Student: The target is a YlxR family protein from Armatimonadota: MTNKGTGNGEAGTGEESPPFVPRSSPPIPPRPAKRTPIRTCVACRTPGGKRGLIRVVRLPDATGVVLDPTGKRSGRGAYVCATVECVNNARKRKAFERSLKVAVTDDVFFALQNAVAEKAENEKGATTMS

The starting antibody Fv, numbered sequentially along each chain, is: VH: QVQLQESGPGLVKPSQTLSLTCSFSGFSLDDRHLVVGWIRQPSGKGLEWLAHIRSKDKKEYNPSLKSRLTISKDTSKNQVSLKITSVTAADTAVYFCARIFHRASLASSWGQGTLVTVSS VL: DIQMTQSTSSLSASVGDRVTITCRASQSVSNAVNWYQQKPGKAVKLLIYWASNLLSGVPSRFSGSGSGTDYTLTISSLQQEDFATYFCQQGRSLPFTFGQGTKLEIK

Predicted starting complex, target first:
């Protein structure tokens, strides 16, 4: 079982596909050039990140932070490269705390390292014992 | 807030099945990062990871013990159970349950442990 | 399986001493090494994860270092409450494996 099912590979690669819209309807006006802000790693400052970015978001009630793997949670976010080095540096320098103005628990950093390890495993395509 | 507590029989006779239950609170197995697992320590010896289980259907066992281990969960009770069949004196140990971030490969919180003695 | 070796099973030291506990992996574990403290009658406590990250609430006299196959836990100035058994653990691959422990005793 692969994450990239057969039907997904060619439509999304190299071309920005619009959402699938049935051909029987005229498209709503062309997607305006909505500029996605370029997000920068809080640790190394690399725009777009070295191996992509992981988002951490402050909860609306400011009681803490959580990982936001889909990027869709409302609230103030901060971003870190999906690398062990950048997660470690962000922790050491308290970069999320400064950016988000809220305490960040050890569980958040455990979850970040878990996500980094998951990404590395997926890139190798390796069989894991986990 | 995170708490784990082991419950076990104390004494088990050789060849019988050892059953353990971990009751936990303060977290959910719905989180894709977390598992609950079992680690044991024979008297005066080191720690040995036994098994862990994710929120639905992913179970991992120590290969050296796999034929004798069964891990299961009861989500309605926030419990994870371990069975070890055909026990011998070598299975005498303190048994811990732990909250594990499975890909980060660390046990962030542990129960206090429960001693199980295998004796005739 | 990756074997973790703590070459010293017991270590005697005095309050105020600098203590170093070593751990060697049978193959490279890419800094996936954690350190735990065990005291009788208490839950096992994670101190350091991924070689060098000190958990919140763990005193700053504890530190971890190492790379490849060789890892250390250091206590810079030993305190009375630090007498315990210390375990390293590799998380590079299943099964997770632990060193046999180093018991730190008061002189």
């Amino acid at each position: 079982m692969t994450n990239k099912g057969t039907g997904n590979g060619e439509a999304g690669t190299g071309e920005e596909s619009p959402p699938f819209v049935p051909r029987s309807s005229p498209p709503i006006p062309p997607r305006p050039a909505k500029r996605t802000p370029i997000r920068t790693c809080v640790a190394c400052r690399t725009p777009g990140g070295k191996r992509g970015l992981i988002r951490v978001v402050r909860l609306p009630d400011a009681t803490g932070v959580v990982l936001d793997p889909t990027g869709k949670r409302s609230g103030r976010g901060a971003y870190v490269c999906a690398t062990v080095e950048c997660v470690n540096n962000a922790r050491k320098r308290k970069a999320f705390e400064r950016s988000l103005k809220v305490a960040v628990t050890d569980d958040v950093f455990f979850a970040l390292q878990n996500a980094v390890a998951e990404k590395a495993e997926n890139e190798k395509g390796a069989t894991t014992m986990s | 807030q995170v708490q784990l507590q082991e419950s076990g029989p104390g004494l088990v006779k050789p060849s019988q099945t050892l059953s353990l239950t971990c009751s936990f609170s303060g977290f959910s197995l719905d989180d894709r990062h977390l598992v609950v697992g079992w680690i044991r320590q024979p008297s005066g010896k080191g720690l040995e990871w036994l098994a862990h289980i994710r929120s639905k259907d992913k179970k991992e066992y120590n290969p050296s013990l796999k034929s004798r281990l069964t891990i299961s969960k009861d989500t309605s009770k926030n419990q994870v159970s371990l069975k070890i069949t055909s026990v011998t004196a070598a299975d005498t140990a303190v048994y811990f349950c732990a909250r594990i971030f499975h890909r980060a490969s660390l046990a962030s919180s542990w129960g206090q442990g429960t001693l199980v003695t295998v004796s005739s | 399986d990756i074997q973790m070796t703590q070459s010293t099973s017991s270590l005697s030291a005095s309050v105020g001493d600098r203590v170093t506990i070593t751990c060697r992996a049978s193959q490279s574990v890419s800094n996936a090494v954690n350190w735990y403290q065990q005291k009788p009658g208490k839950a096992v406590k994670l101190l350091i994860y991924w070689a060098s990250n000190l958990l919140s609430g763990v005193p700053s006299r504890f530190s971890g270092s190492g790379s490849g196959t060789d890892y250390t836990l250091t206590i810079s100035s030993l305190q009375q409450e630090d007498f315990a058994t210390y375990f390293c653990q590799q998380g590079r691959s299943l099964p997770f494996t632990f060193g046999q422990g180093t018991k730190l005793e008061i002189k």

Tutor: All structures and changes in binding here are predictions, not measurements.

Student: What do heavy-chain F101V and S108M do?

Tutor: Predicted affinity falls sharply. In the starting design, our baseline, both CDR-H3 residues lie against target F110, and heavy-chain F101 also meets target D107 and A111. Valine may leave a gap and methionine may crowd the site, but the mutant cannot be placed reliably, so its contacts are unknown.

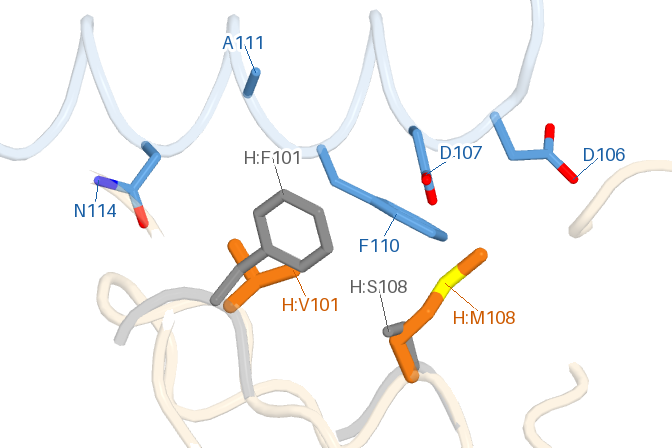
Heavy-chain F101V and S108M are overlaid on the baseline pose near target D107, F110 and A111, with old side chains gray, new ones orange and target residues blue. Here and below, any dashes link polar atoms that lie close in one sampled model; the description keeps to bonds found in a majority of the models.

Student: How about heavy-chain R103K?

Tutor: Predicted affinity is essentially unchanged, so the baseline stays. Lysine keeps this CDR-H3 position's backbone hydrogen bond to target N114 and its packing against N114 and E118. The contact with target A117 and the salt bridge to E121 disappear, apparently at little cost.

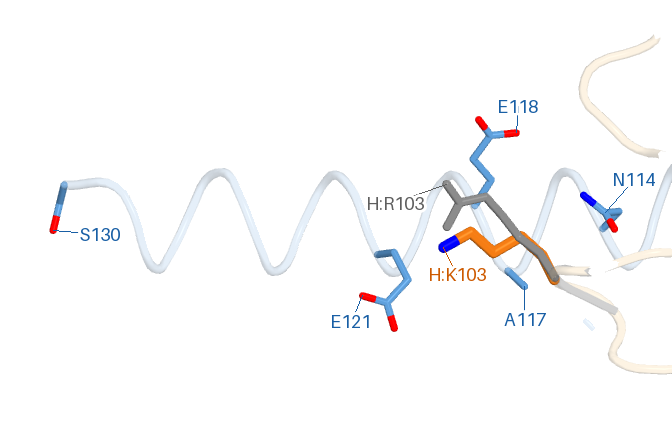
Heavy-chain R103K is shown with target N114, A117, E118 and E121.

Student: And light-chain S56G, in CDR-L2?

Tutor: The modelled interaction gets weaker. Serine hydrogen-bonds to target D106 through both backbone and side chain. Glycine keeps only the backbone bond and the pose shifts, suggesting that the hydroxyl helps anchor the loop to that carboxylate.

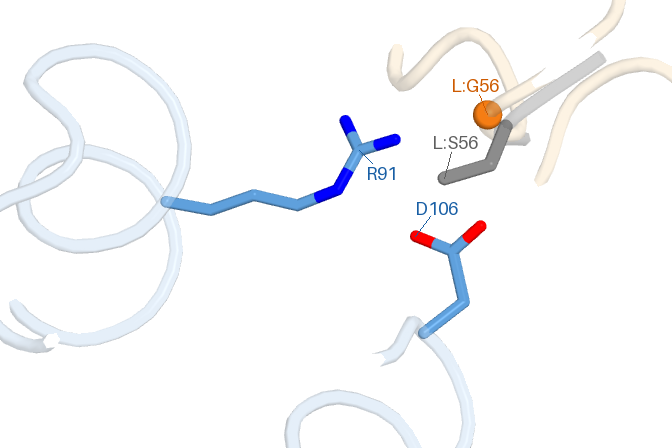
Light-chain S56G appears beside target R91 and D106.

Student: What happens with heavy-chain F101M plus light-chain L55V?

Tutor: There is a large fall in predicted affinity. Both original residues touch target F110, so the mutations may loosen the hydrophobic cover around its ring. The mutant has no dependable pose, however, and neither mutation can be blamed alone.

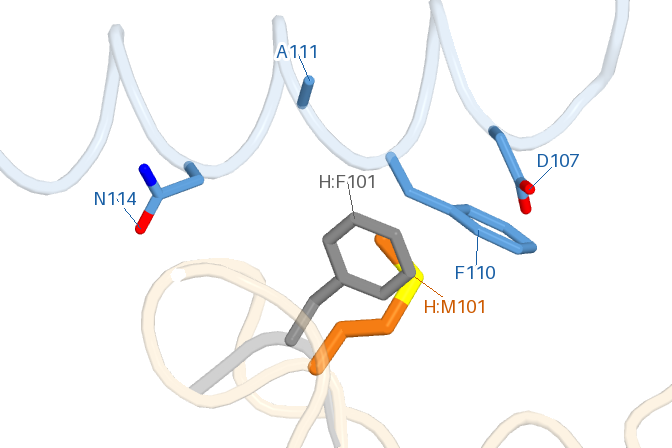
Heavy-chain F101M is drawn with target D107, F110, A111 and N114.

Student: What about heavy-chain A104I?

Tutor: Predicted affinity rises greatly, and this mutant becomes the baseline. The CDR-H3 alanine rests against target Q113 and N114. Isoleucine rests against Q113 and F110 while keeping the backbone hydrogen bond to N114. Its larger, branched hydrophobic side chain probably fits this face of the target helix more snugly.

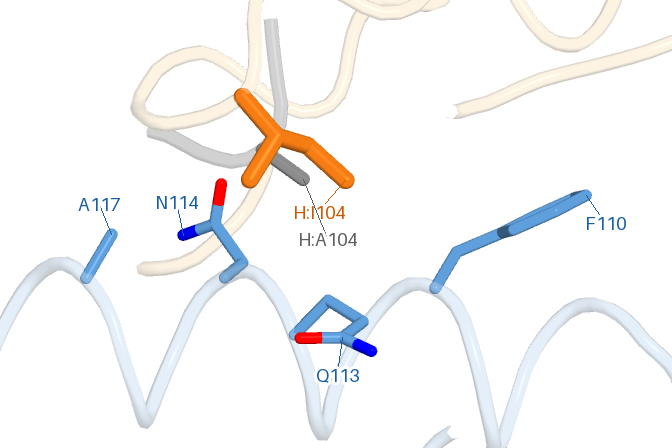
Heavy-chain A104I is shown among target F110, Q113, N114 and A117.

Student: How do heavy-chain R32H and I104H fare with light-chain L54Q?

Tutor: The modelled interaction gets much weaker. Heavy-chain H32, in CDR-H1, loses arginine's salt bridge to target E118, and heavy-chain H104 touches only target Q113. Nearby heavy-chain contacts with target N114 and A115 go too, while light-chain Q54 keeps the backbone bond to target R91. Histidine may be too polar to replace isoleucine, but its share of the loss is unclear.

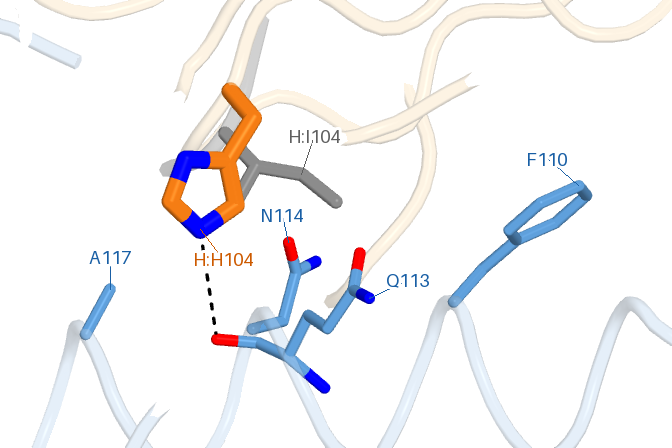
Heavy-chain I104H appears with target F110, Q113 and N114.

Student: And heavy-chain R32K and H33L with light-chain A32N?

Tutor: Predicted affinity hardly moves, and the baseline stands. Heavy-chain K32 loses the salt bridge to target E118. Heavy-chain L33 still touches target A111 but gives up N114 and A115, and heavy-chain I104 loses its backbone bond. Light-chain position 32, in CDR-L1, has no lasting contact either way. The lost CDR-H1 contacts seem dispensable here.

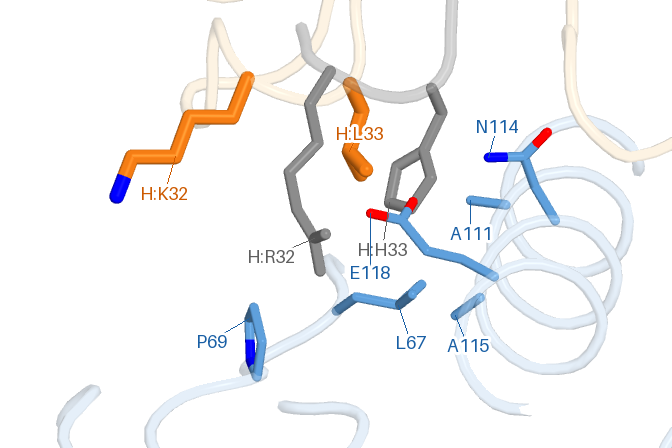
Heavy-chain H33L and R32K are shown near target A111, N114, A115 and E118.

Student: What does heavy-chain I104F do?

Tutor: It lowers predicted affinity. Phenylalanine keeps contact with target Q113 but loses F110 and the backbone bond to N114, although light-chain L55 gains contact with target D106. Hydrophobicity alone seems insufficient: a broad, rigid ring probably fits less well than isoleucine.

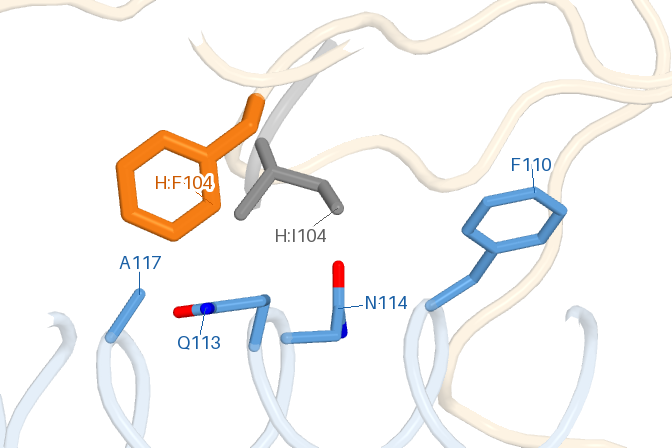
Heavy-chain I104F is drawn beside target F110, Q113 and N114.

Student: What about heavy-chain R99N with light-chain A32N?

Tutor: The modelled interaction gets stronger, and both mutations enter the baseline. In CDR-H3, arginine's salt bridge to target D107 gives way to a glancing contact, while light-chain N32 has no stable partner on the target. The pose shifts and heavy-chain S108 gains a hydrogen bond to target D107, but CDR-H1 lets go of target E118 and N114. These contacts do not readily explain the gain.

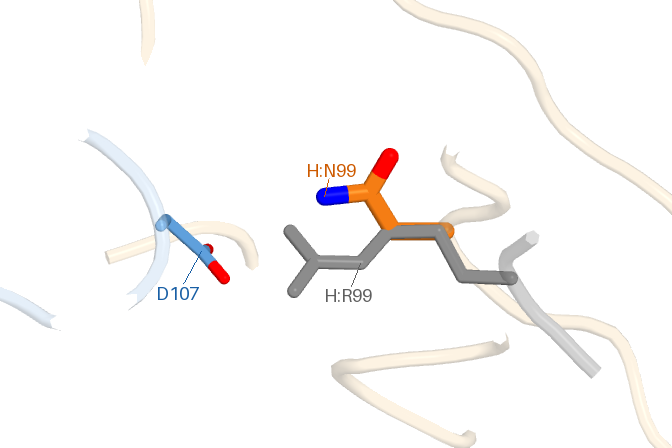
Heavy-chain R99N is shown with target D107.

Student: How does heavy-chain I104V do alongside light-chain L55N?

Tutor: Predicted affinity falls steeply. Valine still meets target F110 and Q113 but loses the backbone bond to N114. In CDR-L2, leucine lies against target F110, whereas asparagine only grazes it and D106. The pose shifts, trading several other contacts. A polar amide probably makes poor cover for that aromatic ring, though either mutation could contribute.

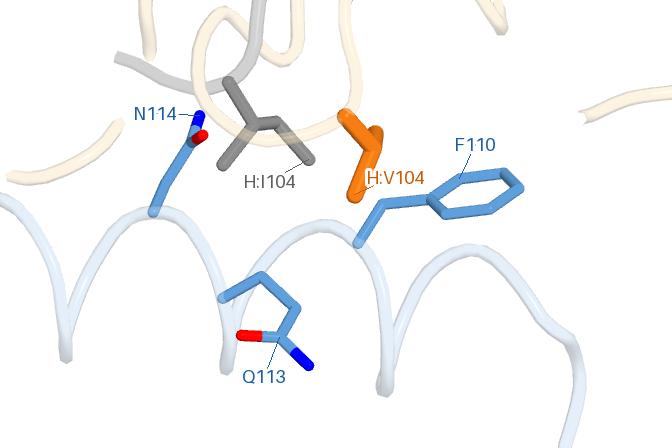
Heavy-chain I104V appears beside target F110, Q113 and N114.

Student: What follows from heavy-chain V35A, S55R and N99R?

Tutor: Predicted affinity rises, making this the baseline. Heavy-chain R99 restores the salt bridge to target D107. Heavy-chain positions 35, in CDR-H1, and 55, in CDR-H2, have no persistent target contact before or after, so any effect is presumably indirect. The shifted pose recovers the CDR-H1 salt bridge to target E118 and hydrogen bonds to N114, while heavy-chain I104 leaves target F110 and heavy-chain S108 loses its hydrogen bond. No single mutation can take the credit.

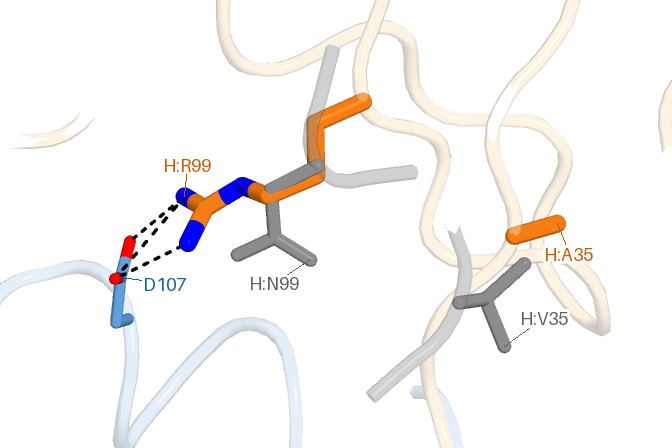
Heavy-chain N99R and V35A are drawn with target D107.

Student: And heavy-chain H33Y and R103L with light-chain Y49K?

Tutor: The modelled interaction becomes far weaker. The pose shifts, with heavy-chain Y33 reaching target L67 but losing the hydrogen bond to N114, and heavy-chain L103 adding target A117. In the light-chain framework, K49 still touches target F110 but loses tyrosine's hydrogen bond and packing with R91. Lysine may repel that arginine, although this mutant does not isolate the effect.

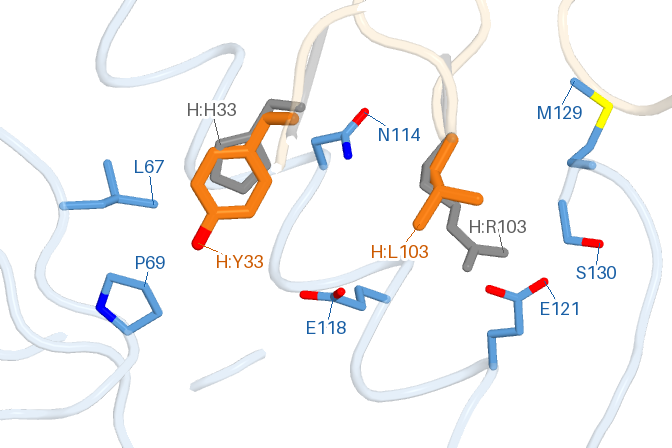
Heavy-chain R103L and H33Y are shown near target L67, N114, E118 and E121.

Student: What happens with heavy-chain F101Y?

Tutor: Predicted affinity stays about level, leaving the baseline in place. Tyrosine keeps contact with target F110, A111 and N114, losing only D107. The shared aromatic ring may be what matters here.

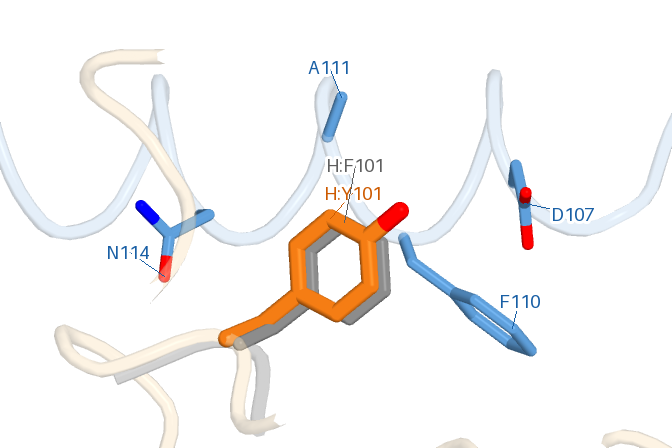
Heavy-chain F101Y appears among target D107, F110, A111 and N114.

Student: How about heavy-chain H33P, E60Y and H102Y?

Tutor: The modelled interaction is about as strong as before, so none is kept. Proline touches only target N114, without histidine's hydrogen bond. Heavy-chain position 60, in CDR-H2, has no lasting contact either way, and heavy-chain Y102 keeps its bond to target N114, probably because that bond uses the backbone. Heavy-chain F101 and I104 lose their links to target N114 without evident net cost.

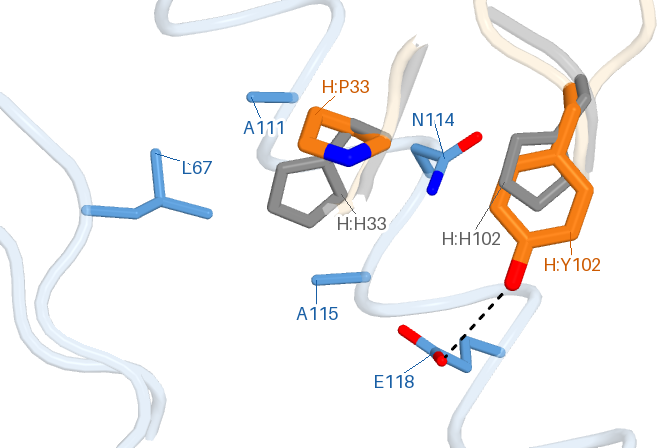
Heavy-chain H33P and H102Y are drawn near target A111, N114, A115 and E118.

Student: What do heavy-chain R99Y, R103K and I104T do?

Tutor: Predicted affinity falls. Tyrosine forfeits the salt bridge to target D107. Lysine keeps its position's contacts and adds target E121, while threonine lies against target Q113 and N114, much as alanine does. Since heavy-chain R103K alone makes little difference in the starting design, the tyrosine or the smaller, more polar threonine is the likelier cause.

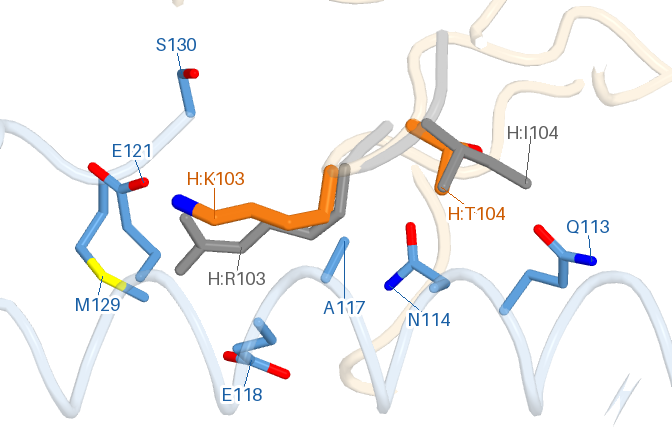
Heavy-chain R103K and I104T are shown with target Q113, N114, E118 and E121.

Student: Which design comes out best overall?

Tutor: The current baseline does, with far higher predicted affinity than the start. It carries heavy-chain V35A, S55R and A104I and light-chain A32N, with heavy-chain position 99 back to arginine: VH: QVQLQESGPGLVKPSQTLSLTCSFSGFSLDDRHLAVGWIRQPSGKGLEWLAHIRRKDKKEYNPSLKSRLTISKDTSKNQVSLKITSVTAADTAVYFCARIFHRISLASSWGQGTLVTVSS VL: DIQMTQSTSSLSASVGDRVTITCRASQSVSNNVNWYQQKPGKAVKLLIYWASNLLSGVPSRFSGSGSGTDYTLTISSLQQEDFATYFCQQGRSLPFTFGQGTKLEIK

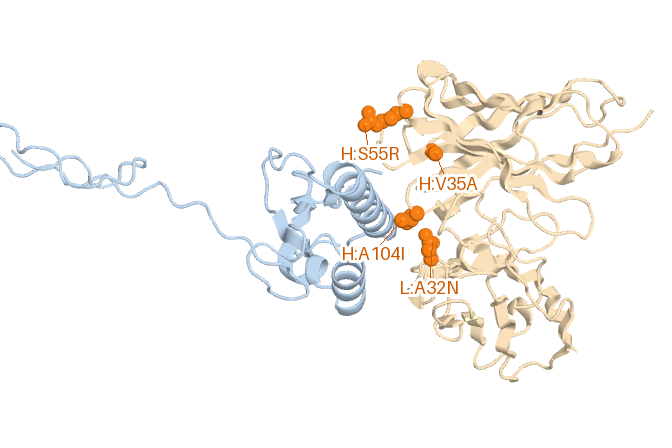
The whole final complex is shown with the target pale blue, the binder pale orange and the side chains that differ from the start as orange spheres.

Student: So what does this target want from a binder?

Tutor: The predictions favor hydrophobic cover around target F110, with an aromatic ring at heavy-chain 101, leucine at light-chain 55 and a small serine at heavy-chain 108. Light-chain Y49 links target F110 to R91. The losses at these positions all come from combined mutations, so those preferences are tentative. The clearest are isoleucine at heavy-chain 104, against target Q113, and serine at light-chain 56, bonding to target D106.

The CDR-H3 backbone holds target N114, while heavy-chain positions 33, 102 and 103 tolerate some variety. Heavy-chain R32 and R99 pair with target E118 and D107, though neither salt bridge appears essential. The predictions argue against rings at heavy-chain 104 and glycine at light-chain 56 and, less certainly, against shrinking the side chains around target F110, making them polar, or placing a positive charge beside target R91.